Interviewer: The target is a RelE/ParE family toxin from a type II toxin-antitoxin system of Eggerthellaceae.

Its sequence is: METLIARRSVTYRPKAAYDIESAVVCVGQVLDSPQAAKRRYEQLQDALVSLADIPTLGKRFDDELLTHHGMRTYRVGQYRLFYAFTEEALTLWRVLYTRHDLDDYALMSLDD

The starting minibinder, 85 residues long, is: GPDSIDYKLKINFPEGTEDTDDIHDEAFDAILDFIAEKNGEPPEIPSDDEIQAALRKNLEPIEDIVAEIAEEHGGTLTVKEVPAQ

What site does it cover?

Designer: The target offers a hydrophobic helical patch at C26, V27, V30 and L31, flanked by acidic D32 and basic R39 and R40, plus a neighboring surface around Y79, L96 and Y97. Every structure and outcome here is computed, and none is measured.

Interviewer: Take the binder mutations D21->S, H24->Y and E44->P. In the first helix, D21 hydrogen-bonds to target Q35 and pairs with R39, while H24 rests against target L31, S33 and A36. Loop residue E44 pairs with target R94. Would you call this variant stronger or weaker?

Designer: Neither; it is predicted to be comparable, so the start remains the incumbent, our best design so far. Y24 keeps the same neighbors. Both salt bridges go, but P44 gains contact with target M108, which may partly compensate.

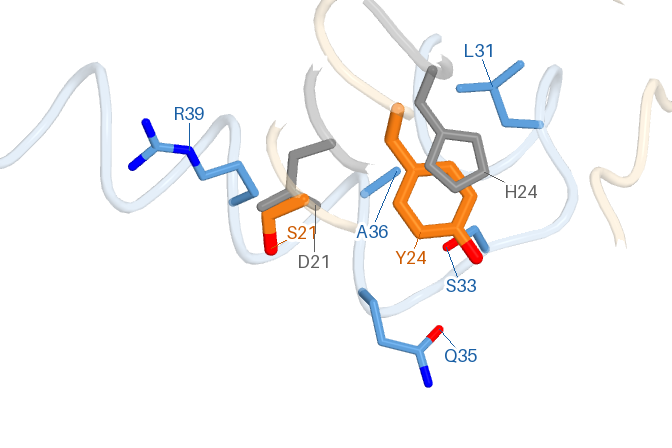
H24->Y and D21->S, with old side chains gray and new ones orange, beside target L31, S33, Q35, A36 and R39 in blue. The close-ups each come from a single predicted structure, whose polar contacts are dashed; some don't hold up in repeat predictions, and the text doesn't count them.

Interviewer: K10, on the binder's first strand, lies against target D32. How does predicted affinity change with K10->E?

Designer: It falls. The glutamate puts a negative charge beside target D32, so repulsion is the likely cause.

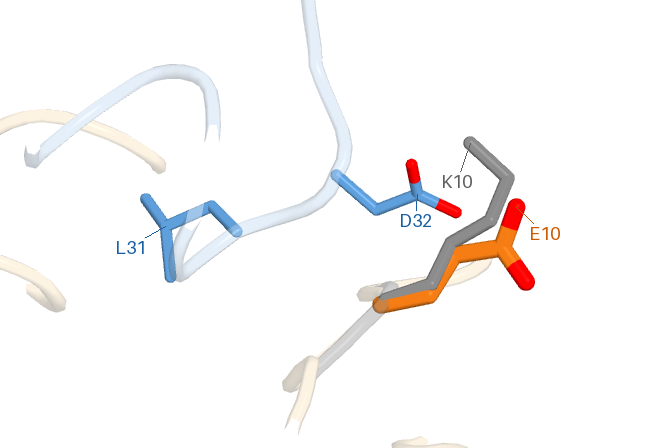
K10->E beside target L31 and D32.

Interviewer: Binder loop residue E41 touches target H100. Does E41->D make a better binder?

Designer: No, it is predicted to be no different. The shorter acid adds a salt bridge to target R99 and a backbone hydrogen bond with H100, without evident benefit.

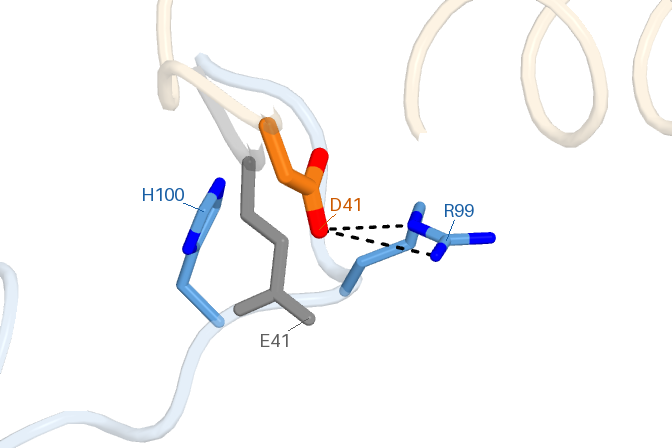
E41->D beside target R99 and H100.

Interviewer: S47, in the same loop, grazes target Y18 and C26. Suppose I'm considering ordering S47->Y. Does it bind better or worse than the incumbent?

Designer: About the same, by prediction. The ring settles against target Y18, but binder P43 loses its backbone hydrogen bond to target Y97, perhaps cancelling the gain.

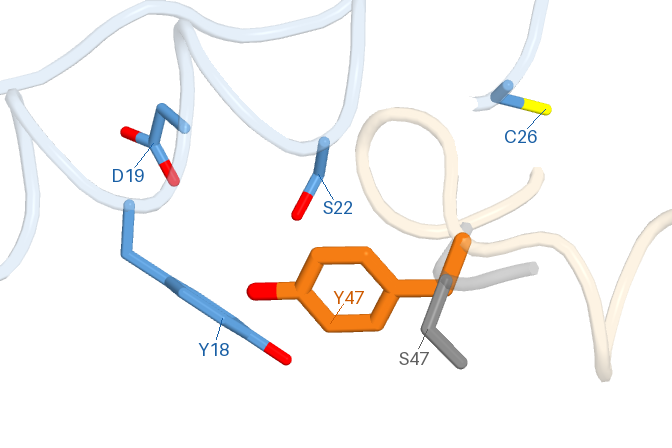
S47->Y near target Y18, D19, S22 and C26.

Interviewer: Binder L9 makes a backbone hydrogen bond with target V30, D29 in the first helix hydrogen-bonds to target Q78, and E44 pairs with target R94. Do L9->R, D29->M and E44->D together improve recognition?

Designer: No, predicted recognition worsens greatly. The variant cannot be placed reliably on the target, so there are no contacts to interpret, and no single mutation can be blamed.

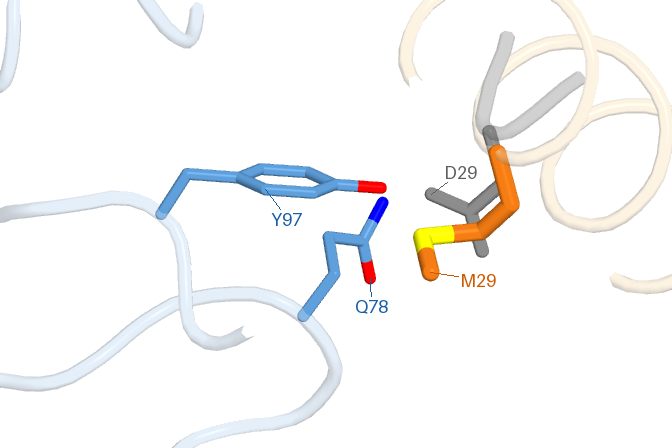
D29->M near target Q78 and Y97, with the variant overlaid on the earlier design's pose.

Interviewer: If D29->K alone reverses the charge facing target Q78, is the binder stronger or weaker?

Designer: Comparable, in the prediction. Lysine still lies against target Q78 without the hydrogen bond, suggesting that neither that bond nor the negative charge is essential.

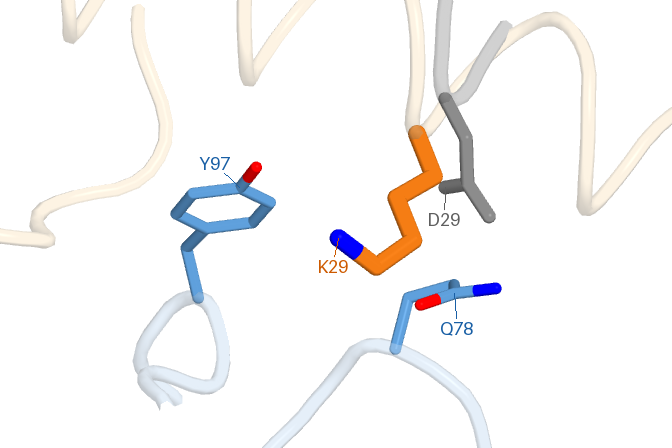
D29->K beside target Q78 and Y97.

Interviewer: D25, in the binder's first helix, forms salt bridges with target R39 and R40. What does D25->F do to predicted affinity?

Designer: It rises, and this variant becomes the incumbent. Phenylalanine lies against target V27, A36, R39 and R40. Arginines have long hydrocarbon stems, so a nonpolar group may fit here while avoiding the cost of stripping water from an aspartate.

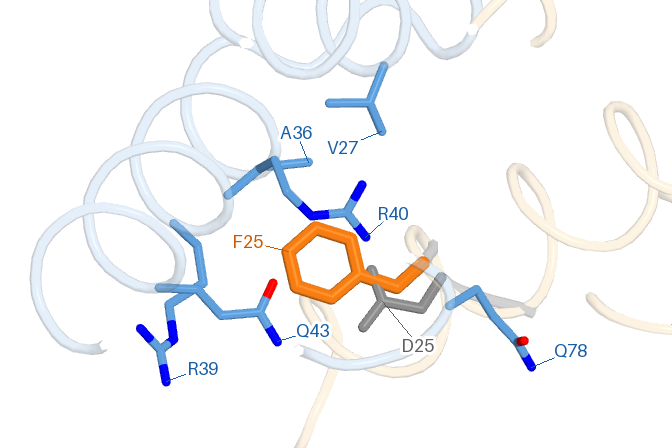
D25->F among target V27, A36, R39, R40, Q43 and Q78.

Interviewer: Does F25->V, replacing the ring that spans those four target residues, make a better binder?

Designer: No, the prediction is about the same, and F25 stays. Of those contacts, valine keeps only target R39, while binder D22 and D29 gain salt bridges to target R39 and R40, respectively. These may compensate, or being nonpolar may matter more than size.

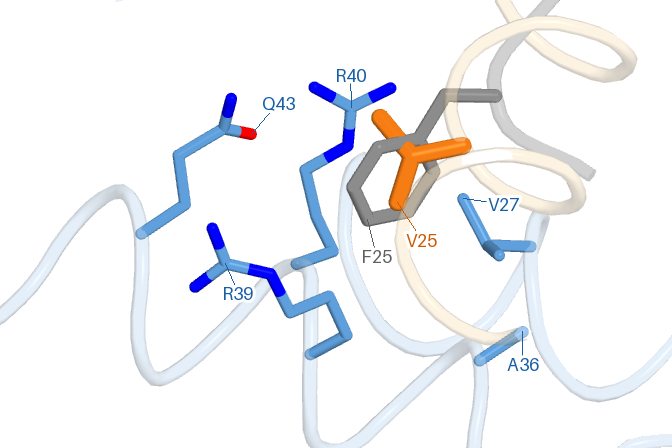
F25->V among target V27, A36, R39, R40 and Q43.

Interviewer: Consider ordering L9->V, F25->K and D29->F together. L9 bonds to target V30's backbone, F25 covers the arginine patch, and D29 now touches target Q78 and has a backbone hydrogen bond with Y97. Better or worse than the incumbent?

Designer: Worse; predicted binding drops. V9 keeps the backbone bond and F29 reaches target Q78, Y79 and Y97, but K25 brings a positive charge beside target R40. Repulsion is plausible, though the three effects cannot be separated.

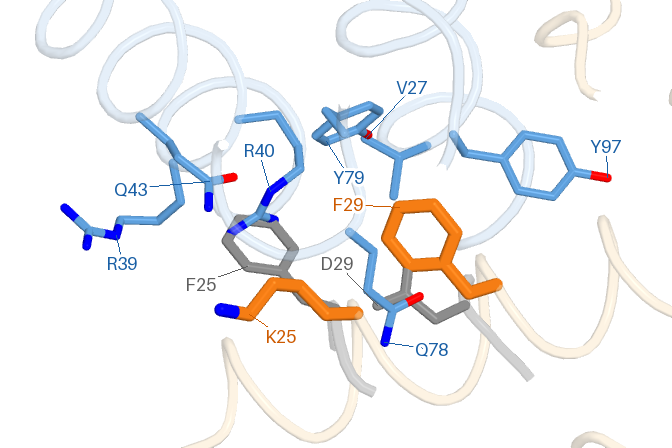
F25->K and D29->F near target V27, R39, R40, Q78, Y79 and Y97.

Interviewer: Binder D22, in the first helix, has no consistent partner, E41 brushes target R99, and D48, in the second helix, skims target C26, Q29 and V30. Do D22->E, E41->D and D48->L improve recognition?

Designer: Yes, predicted recognition improves, and all three enter the incumbent. L48 sits against target C26 and Q29, whereas E22 remains unpartnered and D41 only grazes target H100. Added hydrophobic contact from leucine is a reasonable guess, but no variant isolates it.

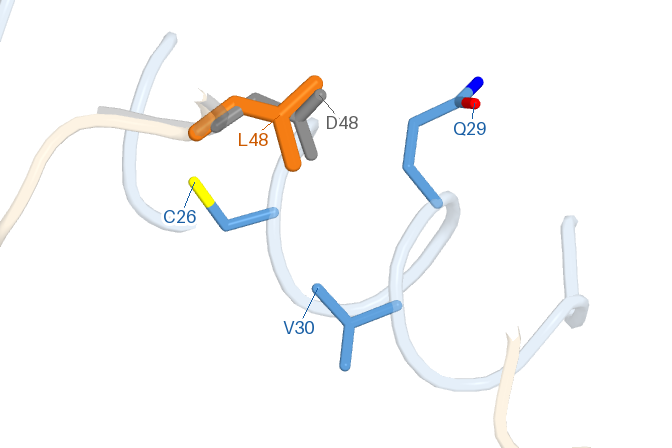
D48->L beside target C26, Q29 and V30.

Interviewer: Binder loop residue I45 nestles among target D19, S22, Y79, V95, L96 and Y97. Would I45->F give a stronger or weaker binder?

Designer: Weaker, by prediction. The ring keeps target Y79, L96 and Y97 and gains A23, but loses D19, S22 and V95. This pocket probably suits a branched side chain better than a broad, flat one.

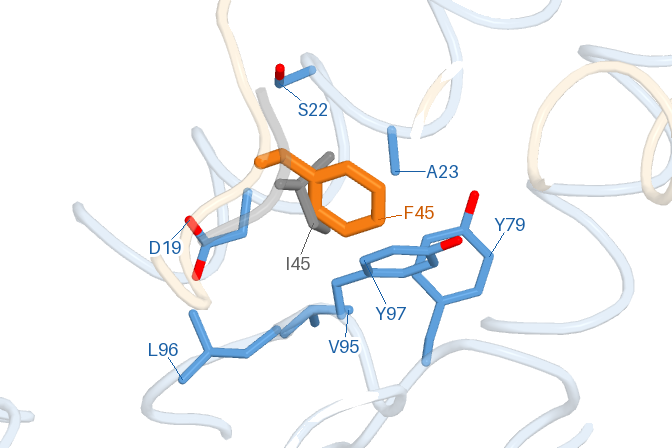
I45->F among target D19, S22, A23, Y79, V95, L96 and Y97.

Interviewer: Binder P43 touches target L96 and Y105, and its backbone bonds to that of Y97. How does predicted affinity respond to P43->L?

Designer: It holds steady, so proline stays. Leucine contacts target H100, Y105 and M108 and preserves the backbone bond, so the proline ring appears dispensable.

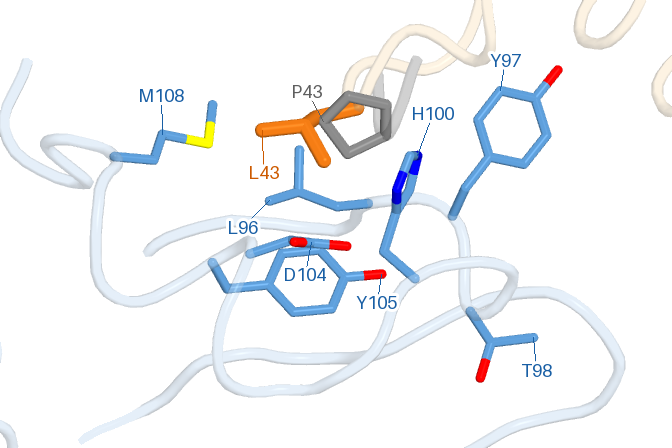
P43->L near target L96, Y97, H100, Y105 and M108.

Interviewer: Binder D29 contacts target Q78 and Y97, P42 in the loop hardly reaches target Y97, and I45 fills its pocket. Do D29->Y, P42->Y and I45->F make a better binder?

Designer: No, a far worse one is predicted, and the binder shifts on the target. Y29 meets target Y79 and Y97, and Y42 hydrogen-bonds to target D101, but position 45 loses target Y79, V95 and Y97, and binder F25 leaves target A36 and R39. I45->F probably contributes, being unfavorable alone, and the added tyrosines may worsen the fit.

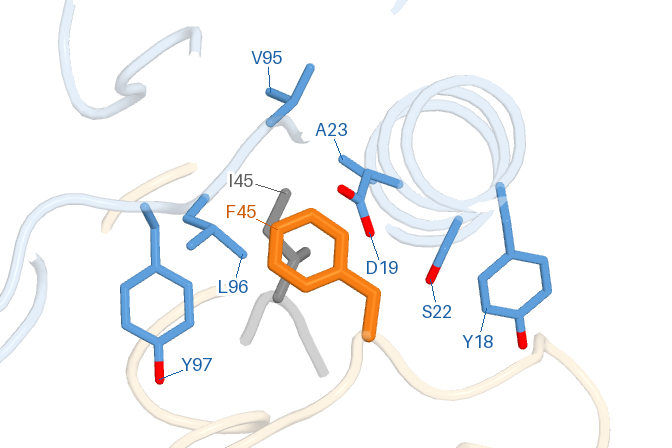
I45->F among target Y18, D19, S22, A23, V95, L96 and Y97.

Interviewer: In the binder's first helix, F28 covers target C26, V27 and V30. Loop residue P46 has a backbone hydrogen bond to target S22, and L48 touches target C26 and Q29. If I order F28->L, P46->T and L48->Y together, should I expect better or worse binding?

Designer: Neither; expected binding is about the same, and the incumbent stands. L28 keeps target C26 and V27, T46 loses the hydrogen bond, and Y48 reaches target V25, Q29 and V30. The hydrophobic patch stays covered, which may be enough.

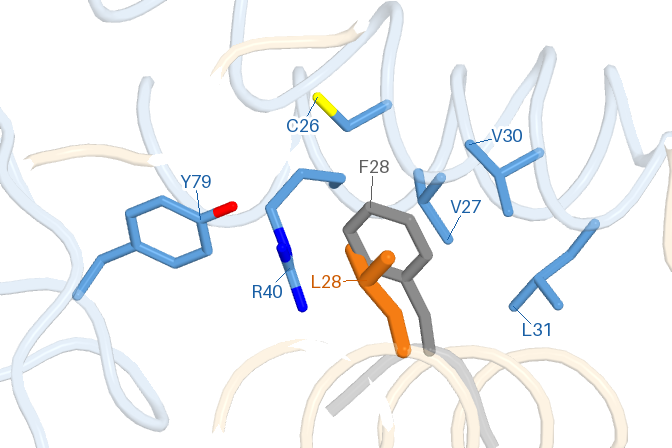
F28->L near target C26, V27, V30, L31, R40 and Y79.

Interviewer: Does D29->N, removing the charge beside target Q78 and Y97, improve recognition?

Designer: No, predicted recognition is unaffected, and aspartate stays. Asparagine keeps both contacts, again suggesting that charge matters little here.

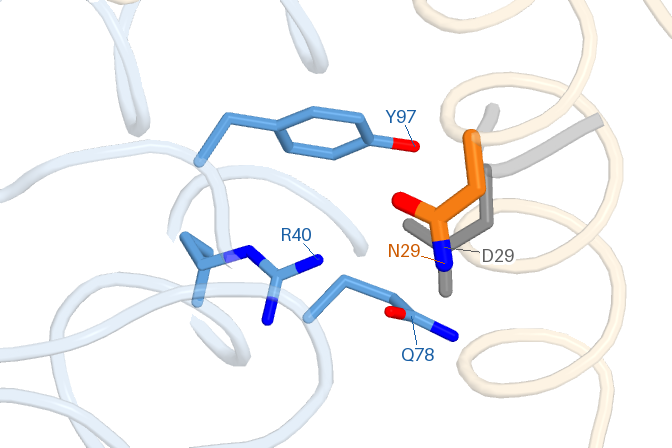
D29->N near target R40, Q78 and Y97.

Interviewer: Binder F28 and L48 both rest on the patch around target C26, while L55, in the second helix, just brushes target V30. With F28->H, L48->D and L55->Y, is the binder stronger or weaker?

Designer: Weaker, in the prediction. H28 keeps target C26 and V27 but loses V30, D48 touches target V25 instead of C26 and Q29, and Y55 finds no lasting partner. More polar side chains probably cover this patch poorly, although the blame cannot be divided.

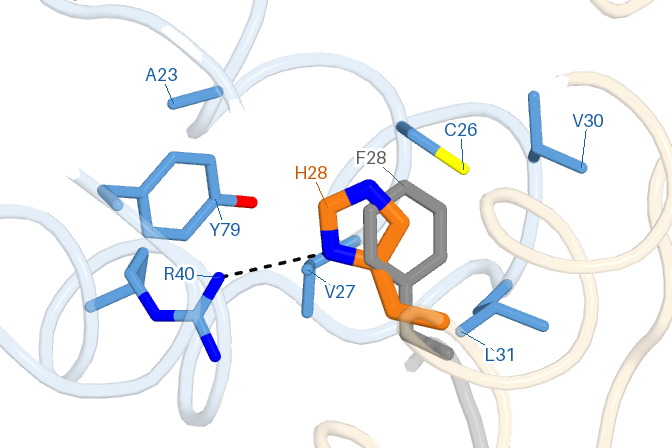
F28->H near target A23, C26, V27, V30, L31, R40 and Y79.

Interviewer: Which design comes out best overall?

Designer: The one carrying D22->E, D25->F, E41->D and D48->L. It is predicted to bind far better than the start, with a confidently modelled interface.

Its sequence is: GPDSIDYKLKINFPEGTEDTDEIHFEAFDAILDFIAEKNGDPPEIPSLDEIQAALRKNLEPIEDIVAEIAEEHGGTLTVKEVPAQ

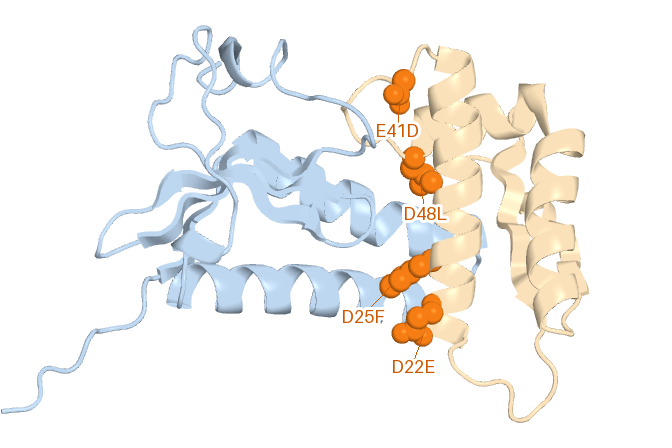
The whole final complex, with the target pale blue, the binder pale orange and side chains that differ from the start as orange spheres.

Interviewer: What does this target want from a binder?

Designer: The predictions favor nonpolar coverage of its helical surface. At binder position 25, phenylalanine beats aspartate despite the neighboring target arginines, and valine does about as well. Around target C26 and V30, they favor phenylalanine or leucine at binder position 28 and leucine or tyrosine at 48, though that evidence comes from combined mutations. At binder position 45, isoleucine is preferred to phenylalanine.

The best model also retains backbone hydrogen bonds from binder L9 to target V30 and from binder P43 to target Y97, with binder K8, K10 and K80 around target D32. Binder positions 29, 41, 43 and 47 tolerate the single mutations tried, without predicted gain.

The predictions argue against an acid at binder position 10, a large ring at 45 and, less certainly, a positive charge at 25 or histidine at 28 together with an acid at 48.